# Reading a minibinder's interface with an anti-sigma factor antagonist

The target is an anti-sigma factor antagonist from Mycobacteriales: MSVAENSTDSFRVDTELQNGAAILTVVGELDLATAPILQDAVDAVRGEATEALVVDLTGVEFLASAGMTVLVQSHQSVPDGVVFSVVATGAATARPLQLVGLDETFPIHASRQDALAATGDARRSDFA

The starting design is a 63-residue minibinder: HETRKEKIRRFIEEYLKMMLKLLREFLRRLKKAIEKGDGSITLEDAKHMAKVFIRPIEIYRAV

Predicted structure:
């Protein structure tokens, strides 16, 4: 039985690679103190995310503005051809993102399955 | 050759610009919701967003 990397902090980012998608699962409070950890994880996985970068916030207990900043910067930093999206539900994450209008900037999905399905559709749309 | 201080300065400047942009967008949406009186942004929403933007800076060197 395998366990994701253990951390001595109450905050962690777990990375999974699945069919060209990099999935970053975030657990804990995402604020000014922890946002650099997520930024480092995005930077480390960017070369391996050939089709999608998905940030899963379902384990986040509090999303501060510093965390939102990293999400926006991550969206801006992905290469062409890589789809960026966020998984978020509920009052701690999805609602604050909606209140600042970031649901209009990048897709926010209710589940990991929806995010991965949308990646397939987006990549098929480059038929030119 | 970029130094650590230059990287930190750049990060702070970009963070402050983005934070102000997000705050301004939230305040614009709040103003519209108050003008319409439709209850689309609740008091609980506003209290939560204050925490989102005014996260205390923990500086433990102060004594």
């Amino acid at each position: 039985m395998s366990v994701a990397e253990n951390s001595t902090d109450s905050f962690r980012v777990d990375t999974e690679l699945q069919n060209g998608a990099a999935i970053l699962t975030v657990v804990g409070e995402l604020d000014l103190a922890t946002a650099p950890i997520l930024q480092d994880a995005v930077d480390a996985v960017r070369g391996e995310a050939t089709e999608a970068l998905v940030v899963d916030l379902t384990g986040v207990e509090f999303l501060a503005s510093a965390g939102m900043t990293v999400l926006v910067q991550s969206h801006q930093s992905v290469p062409d051809g890589v789809v960026f999206s966020v998984v978020a539900t509920g009052a701690a994450t999805a609602r604050p993102l909606q209140l600042v209008g970031l649901d209009e900037t990048f897709p926010i999905h209710a589940s990991r399955q929806d995010a991965l399905a949308a990646t397939g559709d987006a990549r098929r749309s480059d038929f030119a | 050759h970029e130094t650590r201080k230059e990287k930190i300065r750049r990060f702070i400047e970009e963070y402050l610009k983005m934070m102000l942009k997000l705050l301004r967008e939230f305040l614009r949406r709040l103003k519209k919701a108050i003008e319409k009186g439709d209850g689309s942004i609740t008091l609980e929403d506003a209290k939560h967003m204050a925490k989102v933007f005014i996260r205390p800076i923990e500086i433990y060197r102060a004594v």

The binder lays two helices across a largely helical site. The target's Met68, Pro96, Leu99, Val100 and Leu102 form a hydrophobic patch, beside a stretch containing Phe62, Ser65, Ala66 and Thr69. Around these, the target's Glu29, Asp31, Arg95 and Glu104 offer charged partners.

All structures and binding effects here are computed, not measured. Each candidate changes the binder and is compared with the parent sequence, the best design so far.

## Phe53Asp

Q: Phe53, in the binder's second helix, rests against the target's Ser65. Would you rate Phe53Asp as positive, negative or null for affinity?

A: Strongly negative, the prediction says, so the parent sequence stays. Asp53 hydrogen-bonds to Ser65, but the binder's Tyr15 loses its own bond to that serine, and binder Val52 leaves target Met68. The new bond probably cannot repay the cost of partly burying a charge.

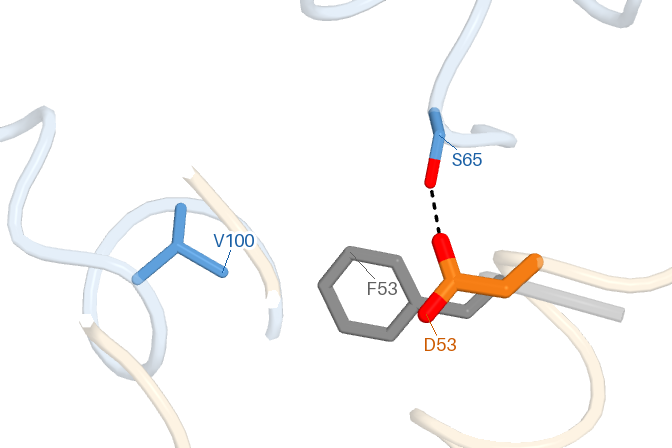
Phe53Asp near target Ser65 and Val100, with the old side chain gray, the new one orange and target residues blue. In every panel, a dashed line is a polar contact in that particular model; a bond that most other predictions lack is treated as absent in the text.

## Glu25Asp

Q: Glu25, in the first helix, lies against the target's Val100. Is Glu25Asp bad news for binding?

A: No, the predicted news is neutral, and the change is set aside. The shorter aspartate hardly reaches Val100, which suggests that this contact contributes little.

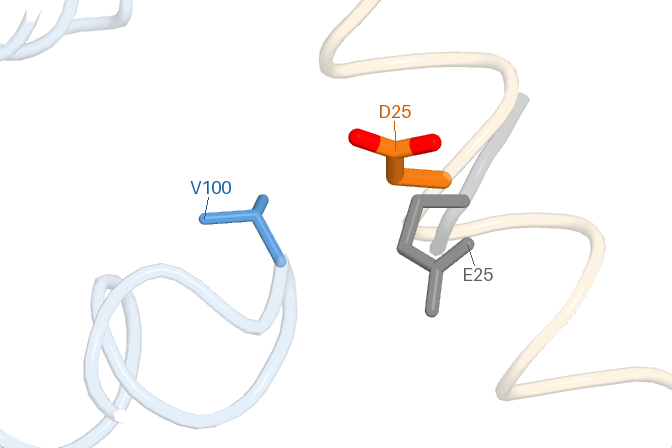
Glu25Asp beside target Val100.

## Arg55Lys

Q: Arg55, in the second helix, forms salt bridges with the target's Glu29 and Asp31 and leans on its Phe62. Up, down or flat: binding after Arg55Lys?

A: Flat, as modelled, so arginine stays. Lysine keeps the Glu29 bridge and the Phe62 contact but gives up Asp31. That bridge appears dispensable.

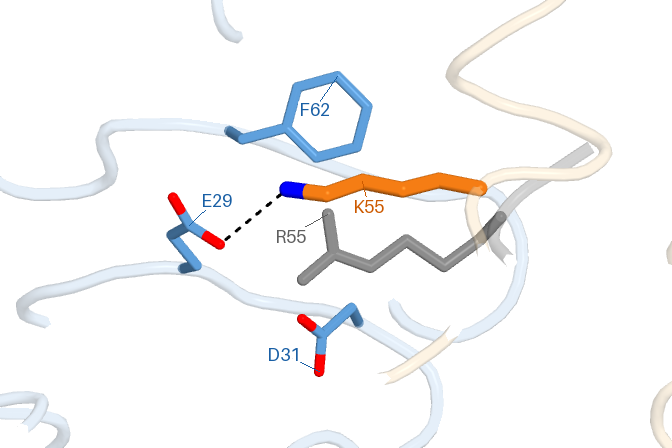
Arg55Lys with target Glu29, Asp31 and Phe62.

## Glu25Met/Phe53Ile

Q: The binder's Glu25 touches target Val100, and its Phe53 touches target Ser65. Would you expect Glu25Met/Phe53Ile to keep, gain or lose binding?

A: It is predicted to lose binding, and neither change is kept. Met25 reaches target Val100 and Gly101, while Ile53 bonds to Ser65 through its backbone. Along the binder's second helix, His48, Val52 and Arg55 lose contacts with target Phe62, Ser65 and Asp31, respectively. Removing the ring may unsettle that helix, although the two changes cannot be separated.

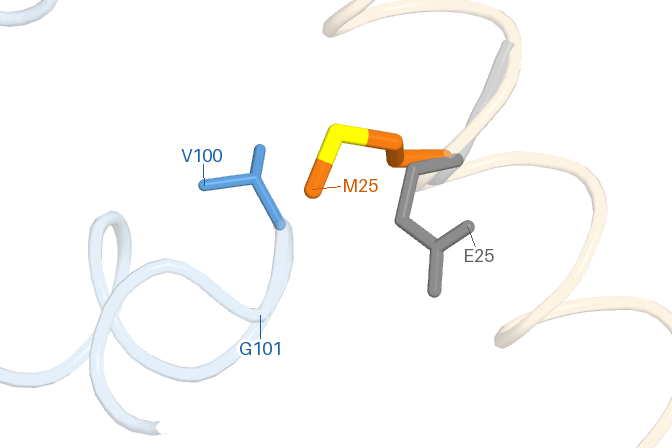
Glu25Met with target Val100 and Gly101.

## Tyr15Ser

Q: Tyr15, in the first helix, hydrogen-bonds to the target's Ser65 and lies over its Ala66 and Thr69. Is Tyr15Ser positive, negative or null for affinity?

A: Positive, by prediction, and this candidate becomes the parent sequence. Serine still touches Ala66 and Thr69 but drops the hydrogen bond. The binder's Phe11 now meets target Ala35 and its Met19 meets Ser65, although its Val52 and Phe53 slip off target Met68 and Ser65. A smaller side chain plausibly lets the first helix settle more snugly.

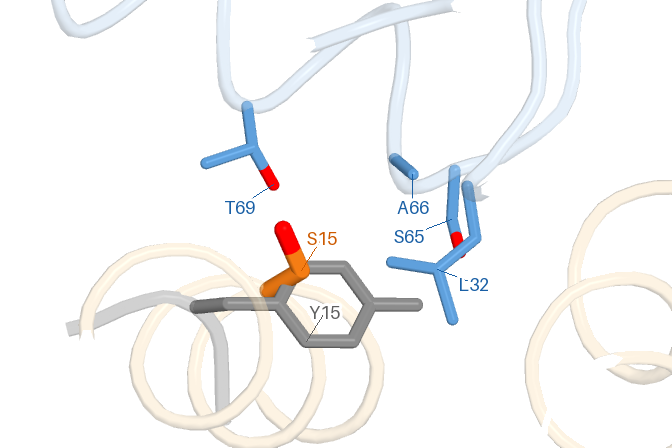
Tyr15Ser among target Leu32, Ser65, Ala66 and Thr69.

## Met49Phe

Q: Met49, in the second helix, nestles against the target's Pro96 and Leu99. Is Met49Phe bad news for binding?

A: Yes, predicted binding suffers badly, so methionine stays. The ring touches target Val100 in place of Pro96 and Leu99, and binder Val52 and Phe11 lose target Phe62 and Leu32, respectively. Both side chains are hydrophobic, so shape is the likely issue: a flexible chain can fit where a rigid ring cannot.

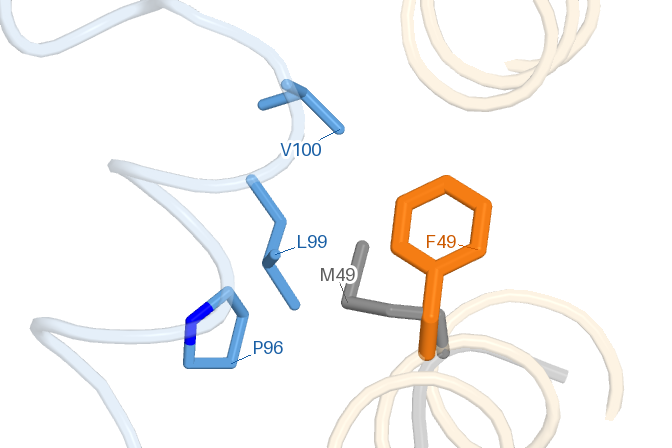
Met49Phe with target Pro96, Leu99 and Val100.

## Glu14Met

Q: Glu14, in the first helix, only grazes the target's Thr69 and Gln73. Does binding go up, go down or stay flat after Glu14Met?

A: It is computed to stay flat, and the parent sequence stands. Methionine makes fuller contact with both residues, but perhaps remains too exposed for that to pay.

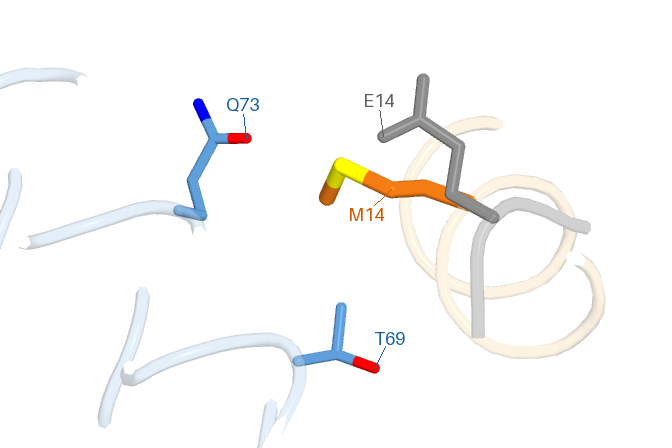
Glu14Met beside target Thr69 and Gln73.

## Leu22Ile/Phe26Asp

Q: In the first helix, Leu22 sits among the target's Met68, Val100 and Leu102, and Phe26 covers target Leu99. Should Leu22Ile/Phe26Asp keep, gain or lose binding?

A: A large loss is predicted, and the pair is dropped. The binder cannot be placed reliably on the target, so there are no new contacts to read. Aspartate facing a hydrophobic patch is a plausible cause, but isoleucine's branching near the backbone may also contribute.

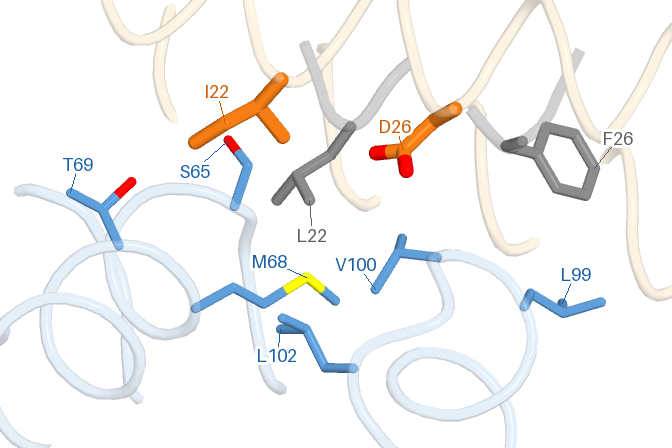
Leu22Ile/Phe26Asp with target Met68, Leu99, Val100 and Leu102.

## Glu14Asn

Q: The binder's Glu14 still just brushes target Thr69 and Gln73. How would you rate Glu14Asn for affinity: positive, negative or null?

A: Null is the prediction, so glutamate remains. Asparagine's contact is equally faint, while binder Arg29 picks up target Val100 and binder Ile59 picks up target Ala33. With charged, hydrophobic and polar residues faring alike, position 14 looks peripheral.

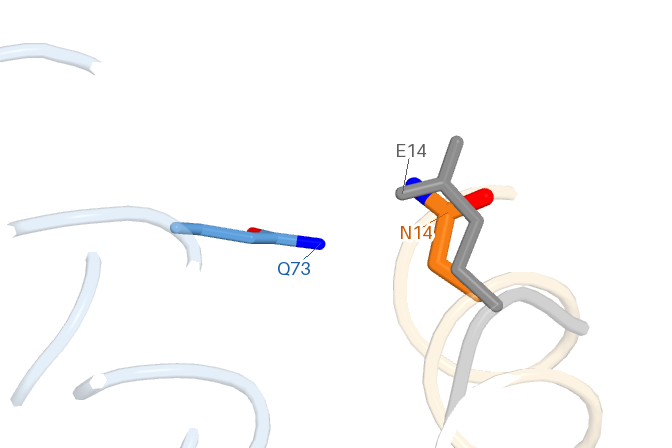
Glu14Asn near target Gln73.

## Arg55Asp

Q: The binder's Arg55 pairs with target Glu29 and Asp31 and touches target Phe62 and Ala64. Is Arg55Asp bad news for binding?

A: No, it is modelled as neutral, and the parent sequence stays. Both salt bridges go, and Asp55 sits against the like-charged Asp31. It does keep Ala64 and hydrogen-bonds to the backbone of target Leu32. That bond may compensate, or surrounding water may mute the charges here, which would also fit the lysine result.

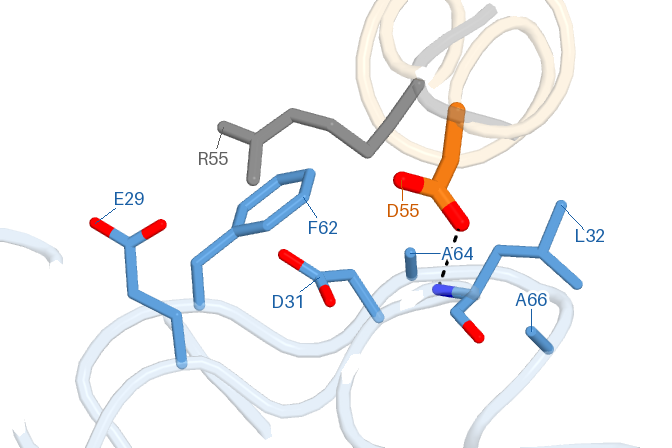
Arg55Asp among target Glu29, Asp31, Leu32, Phe62 and Ala64.

## Val52Phe

Q: Val52, in the second helix, fits against the target's Phe62, Ala64 and Ser65, with a backbone-to-backbone hydrogen bond to Ser65. Up, down or flat after Val52Phe?

A: Predicted binding goes far down, and valine stays. The ring touches target Leu63, Ala64, Ser65 and Met68, but the backbone bond disappears. Target Phe62 loses this residue along with binder His48 and Lys51, and binder Ser15 leaves target Thr69. The extra bulk probably wedges the backbones apart.

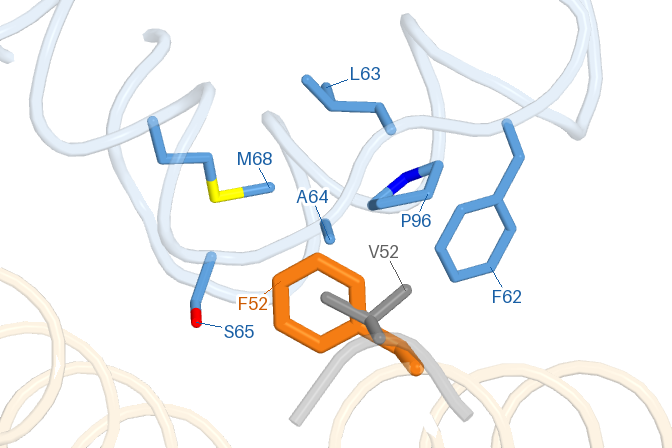
Val52Phe with target Phe62, Leu63, Ala64, Ser65 and Met68.

## Ser15Asn/Arg61Leu

Q: The binder's Ser15 touches target Ala66 and Thr69, while Arg61, late in the second helix, has no lasting target contact. Do you expect Ser15Asn/Arg61Leu to keep, gain or lose binding?

A: A gain is predicted, and both changes enter the parent sequence. Asn15 hydrogen-bonds to target Thr69 and Gln73. Binder Ile8 reaches target Leu32, and binder Met19 reaches Ala66 and Thr69. Asparagine may offer polar reach without tyrosine's bulk, though an indirect contribution from Leu61 cannot be excluded.

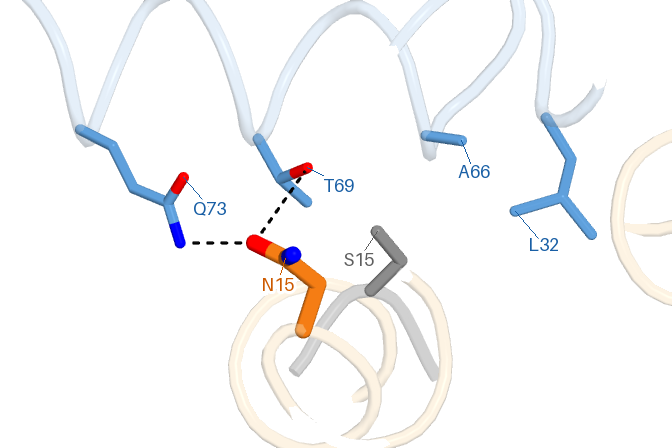
Ser15Asn with target Leu32, Ala66, Thr69 and Gln73.

## Ile12Phe

Q: Ile12, in the first helix, touches Leu32 in a target loop. Is Ile12Phe positive, negative or null for affinity?

A: Positive, as computed, and Phe12 is carried forward. Its partner is still Leu32, and binder Met19 loses target Thr69, so the contacts alone do not explain the gain. The broader ring may cover the leucine more completely.

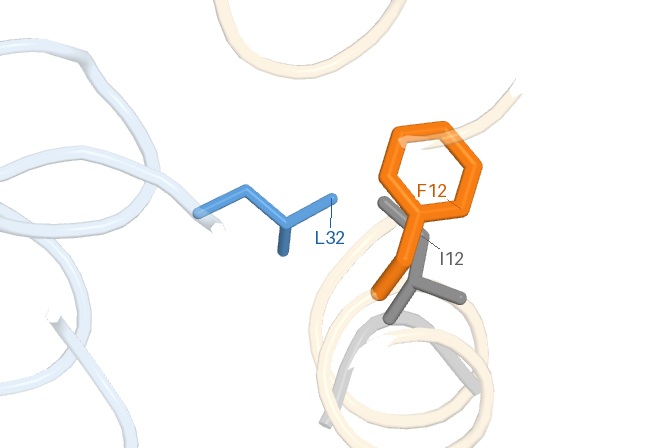
Ile12Phe beside target Leu32.

## Tyr60Ile

Q: Tyr60, near the end of the second helix, skims the target's Leu32. Is Tyr60Ile bad news for binding?

A: No, predicted binding holds level, and tyrosine is retained. The binder's Ile60 and Pro56 both settle against Leu32, but Pro56 leaves target Ala64 and Ala66. This looks like an even trade.

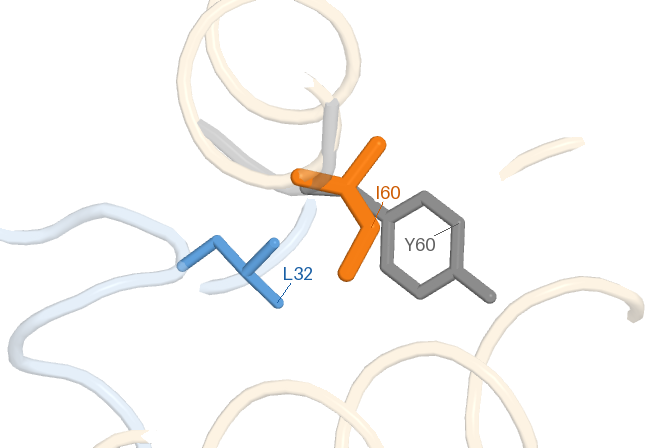
Tyr60Ile beside target Leu32.

## Lys7Arg/Pro56Asp

Q: Lys7, in the first helix, touches target Pro36 and forms a salt bridge with target Asp40. Pro56, in the second, rests on target Ala64 and Ala66. Up, down or flat: binding after Lys7Arg/Pro56Asp?

A: Flat, by prediction, and neither is adopted. Arg7 preserves lysine's contacts. Asp56 hydrogen-bonds to the target backbone at Leu32, Ser65 and Ala66 and to the Ser65 side chain, while binder Val52 loses target Phe62 and a bond to Ser65. Those losses, plus the cost of stripping water from aspartate, may cancel the gains.

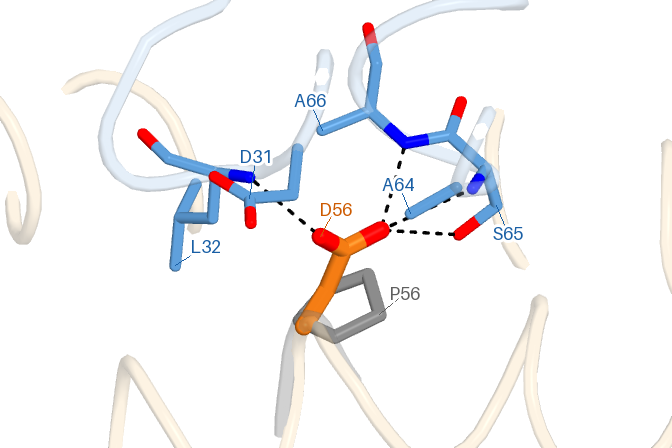
Pro56Asp among target Asp31, Leu32, Ala64, Ser65 and Ala66.

## Met19Ile/His48Ile

Q: Met19, in the first helix, meets target Ser65 and Ala66, and His48, in the second, meets target Phe62. Should Met19Ile/His48Ile keep, gain or lose binding?

A: It is expected to keep it, leaving the parent sequence in place. Ile19 holds the same partners, while Ile48 leaves Phe62 and only brushes target Ala91 and Pro96. Binder Val52 and Phe53 gain target Met68 and Val100 as binder Pro56 loses target Ala64 and Ala66. The second helix seems to adjust at little net cost.

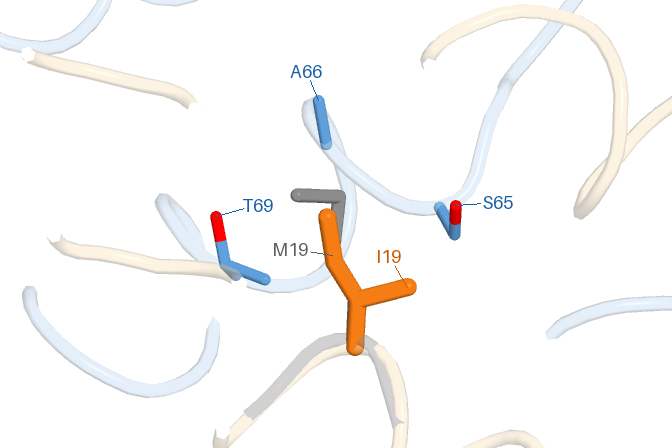
Met19Ile with target Ser65, Ala66 and Thr69.

## Arg4Trp/Asp45Thr

Q: Arg4, early in the first helix, hydrogen-bonds to the backbone of target Ala33. Asp45, in the second, forms a salt bridge with target Arg95 and touches target Leu99. Would you rate Arg4Trp/Asp45Thr positive, negative or null?

A: Null for predicted affinity, so the pair is set aside. Trp4 lies against target Pro36 and Ile37, while Thr45 loses the bridge and scarcely reaches Leu99. Either the polar links matter little or the tryptophan's contacts offset their loss.

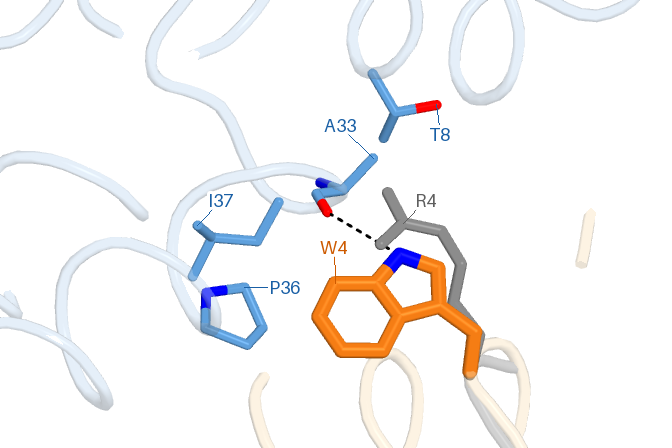
Arg4Trp with target Thr8, Ala33, Pro36 and Ile37.

## Leu22Arg/Glu25Asp

Q: The binder's Leu22 contacts target Met68, Val100 and Leu102, and its Glu25 also touches Val100. Is Leu22Arg/Glu25Asp bad news for binding?

A: No, the computed effect is neutral, and the parent sequence stands. Arg22 keeps Val100 and Leu102 but loses Met68, and Asp25 again hardly reaches Val100. Binder Phe11 and Met18 gain target Thr69 and Gln73, respectively. Arginine's hydrocarbon stem may stand in for leucine. This tolerance casts suspicion on Phe26Asp in the earlier pair, without isolating it.

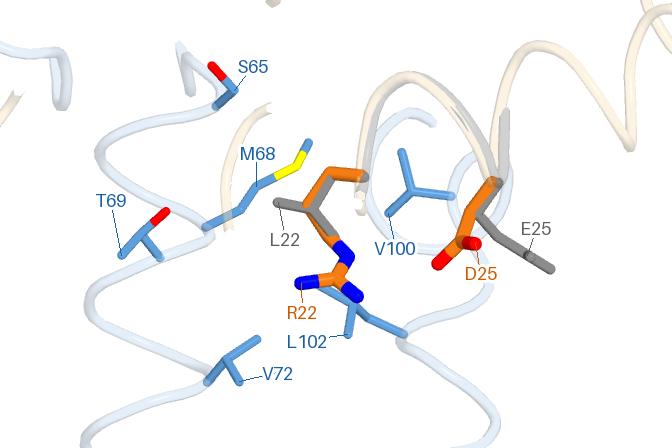
Leu22Arg/Glu25Asp with target Met68, Val72, Val100 and Leu102.

## Arg29Ser

Q: Arg29, in the binder's first helix, lies against target Val100 and forms a salt bridge with target Glu104. Is binding up, down or flat after Arg29Ser?

A: Flat, as modelled, and arginine stays. Serine gives up both contacts and hydrogen-bonds to the backbone of target Leu99. This salt bridge, too, appears replaceable.

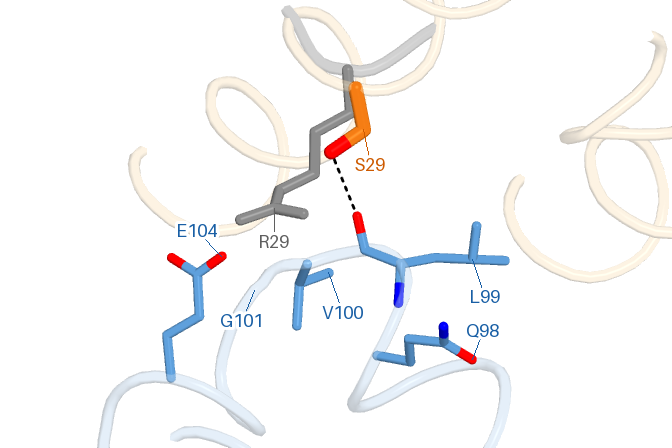
Arg29Ser near target Leu99, Val100 and Glu104.

## Ile12Phe/Tyr15Asn/Arg61Leu

The best design overall is the Ile12Phe candidate, which also carries Asn15 and Leu61 and is predicted to bind far better than the start: HETRKEKIRRFFEENLKMMLKLLREFLRRLKKAIEKGDGSITLEDAKHMAKVFIRPIEIYLAV

Its interface is modelled with confidence. In this complex the binder's Asn15 touches target Thr69 and hydrogen-bonds to target Gln73, while its Ile8, Phe12 and Ile59 gather around target Leu32.

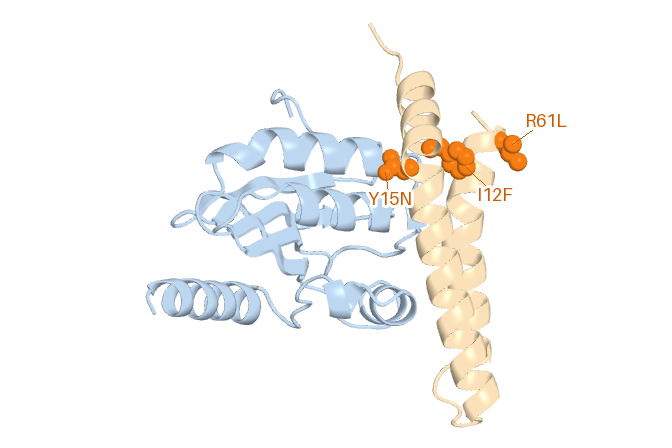
The whole final complex, with the target pale blue, the binder pale orange and side chains that differ from the start as orange spheres.

## What this target wants from a binder

On the binder's first helix, the predictions favor phenylalanine over isoleucine at position 12, against target Leu32, and a compact polar residue at 15, facing target Thr69. Serine outranks tyrosine there, and asparagine does better still, though it appears only together with Leu61. The predictions also support keeping binder Phe26 over target Leu99, on the evidence of a paired change, and a side chain at 22 with enough hydrocarbon to cover target Val100 and Leu102.

On the second helix, they favor flexible Met49 against target Pro96 and Leu99, small Val52 with its backbone bond to target Ser65, and aromatic Phe53 beside it. They argue against phenylalanine at 49 or 52, aspartate at 53, and the pairs Leu22Ile/Phe26Asp and Glu25Met/Phe53Ile.

Binder positions 14, 25, 29, 55 and 60 tolerate the single changes tried, even where a salt bridge disappears. Predicted binding to this target seems to depend more on well-fitted side chains at the center of the site than on charge pairs around its rim.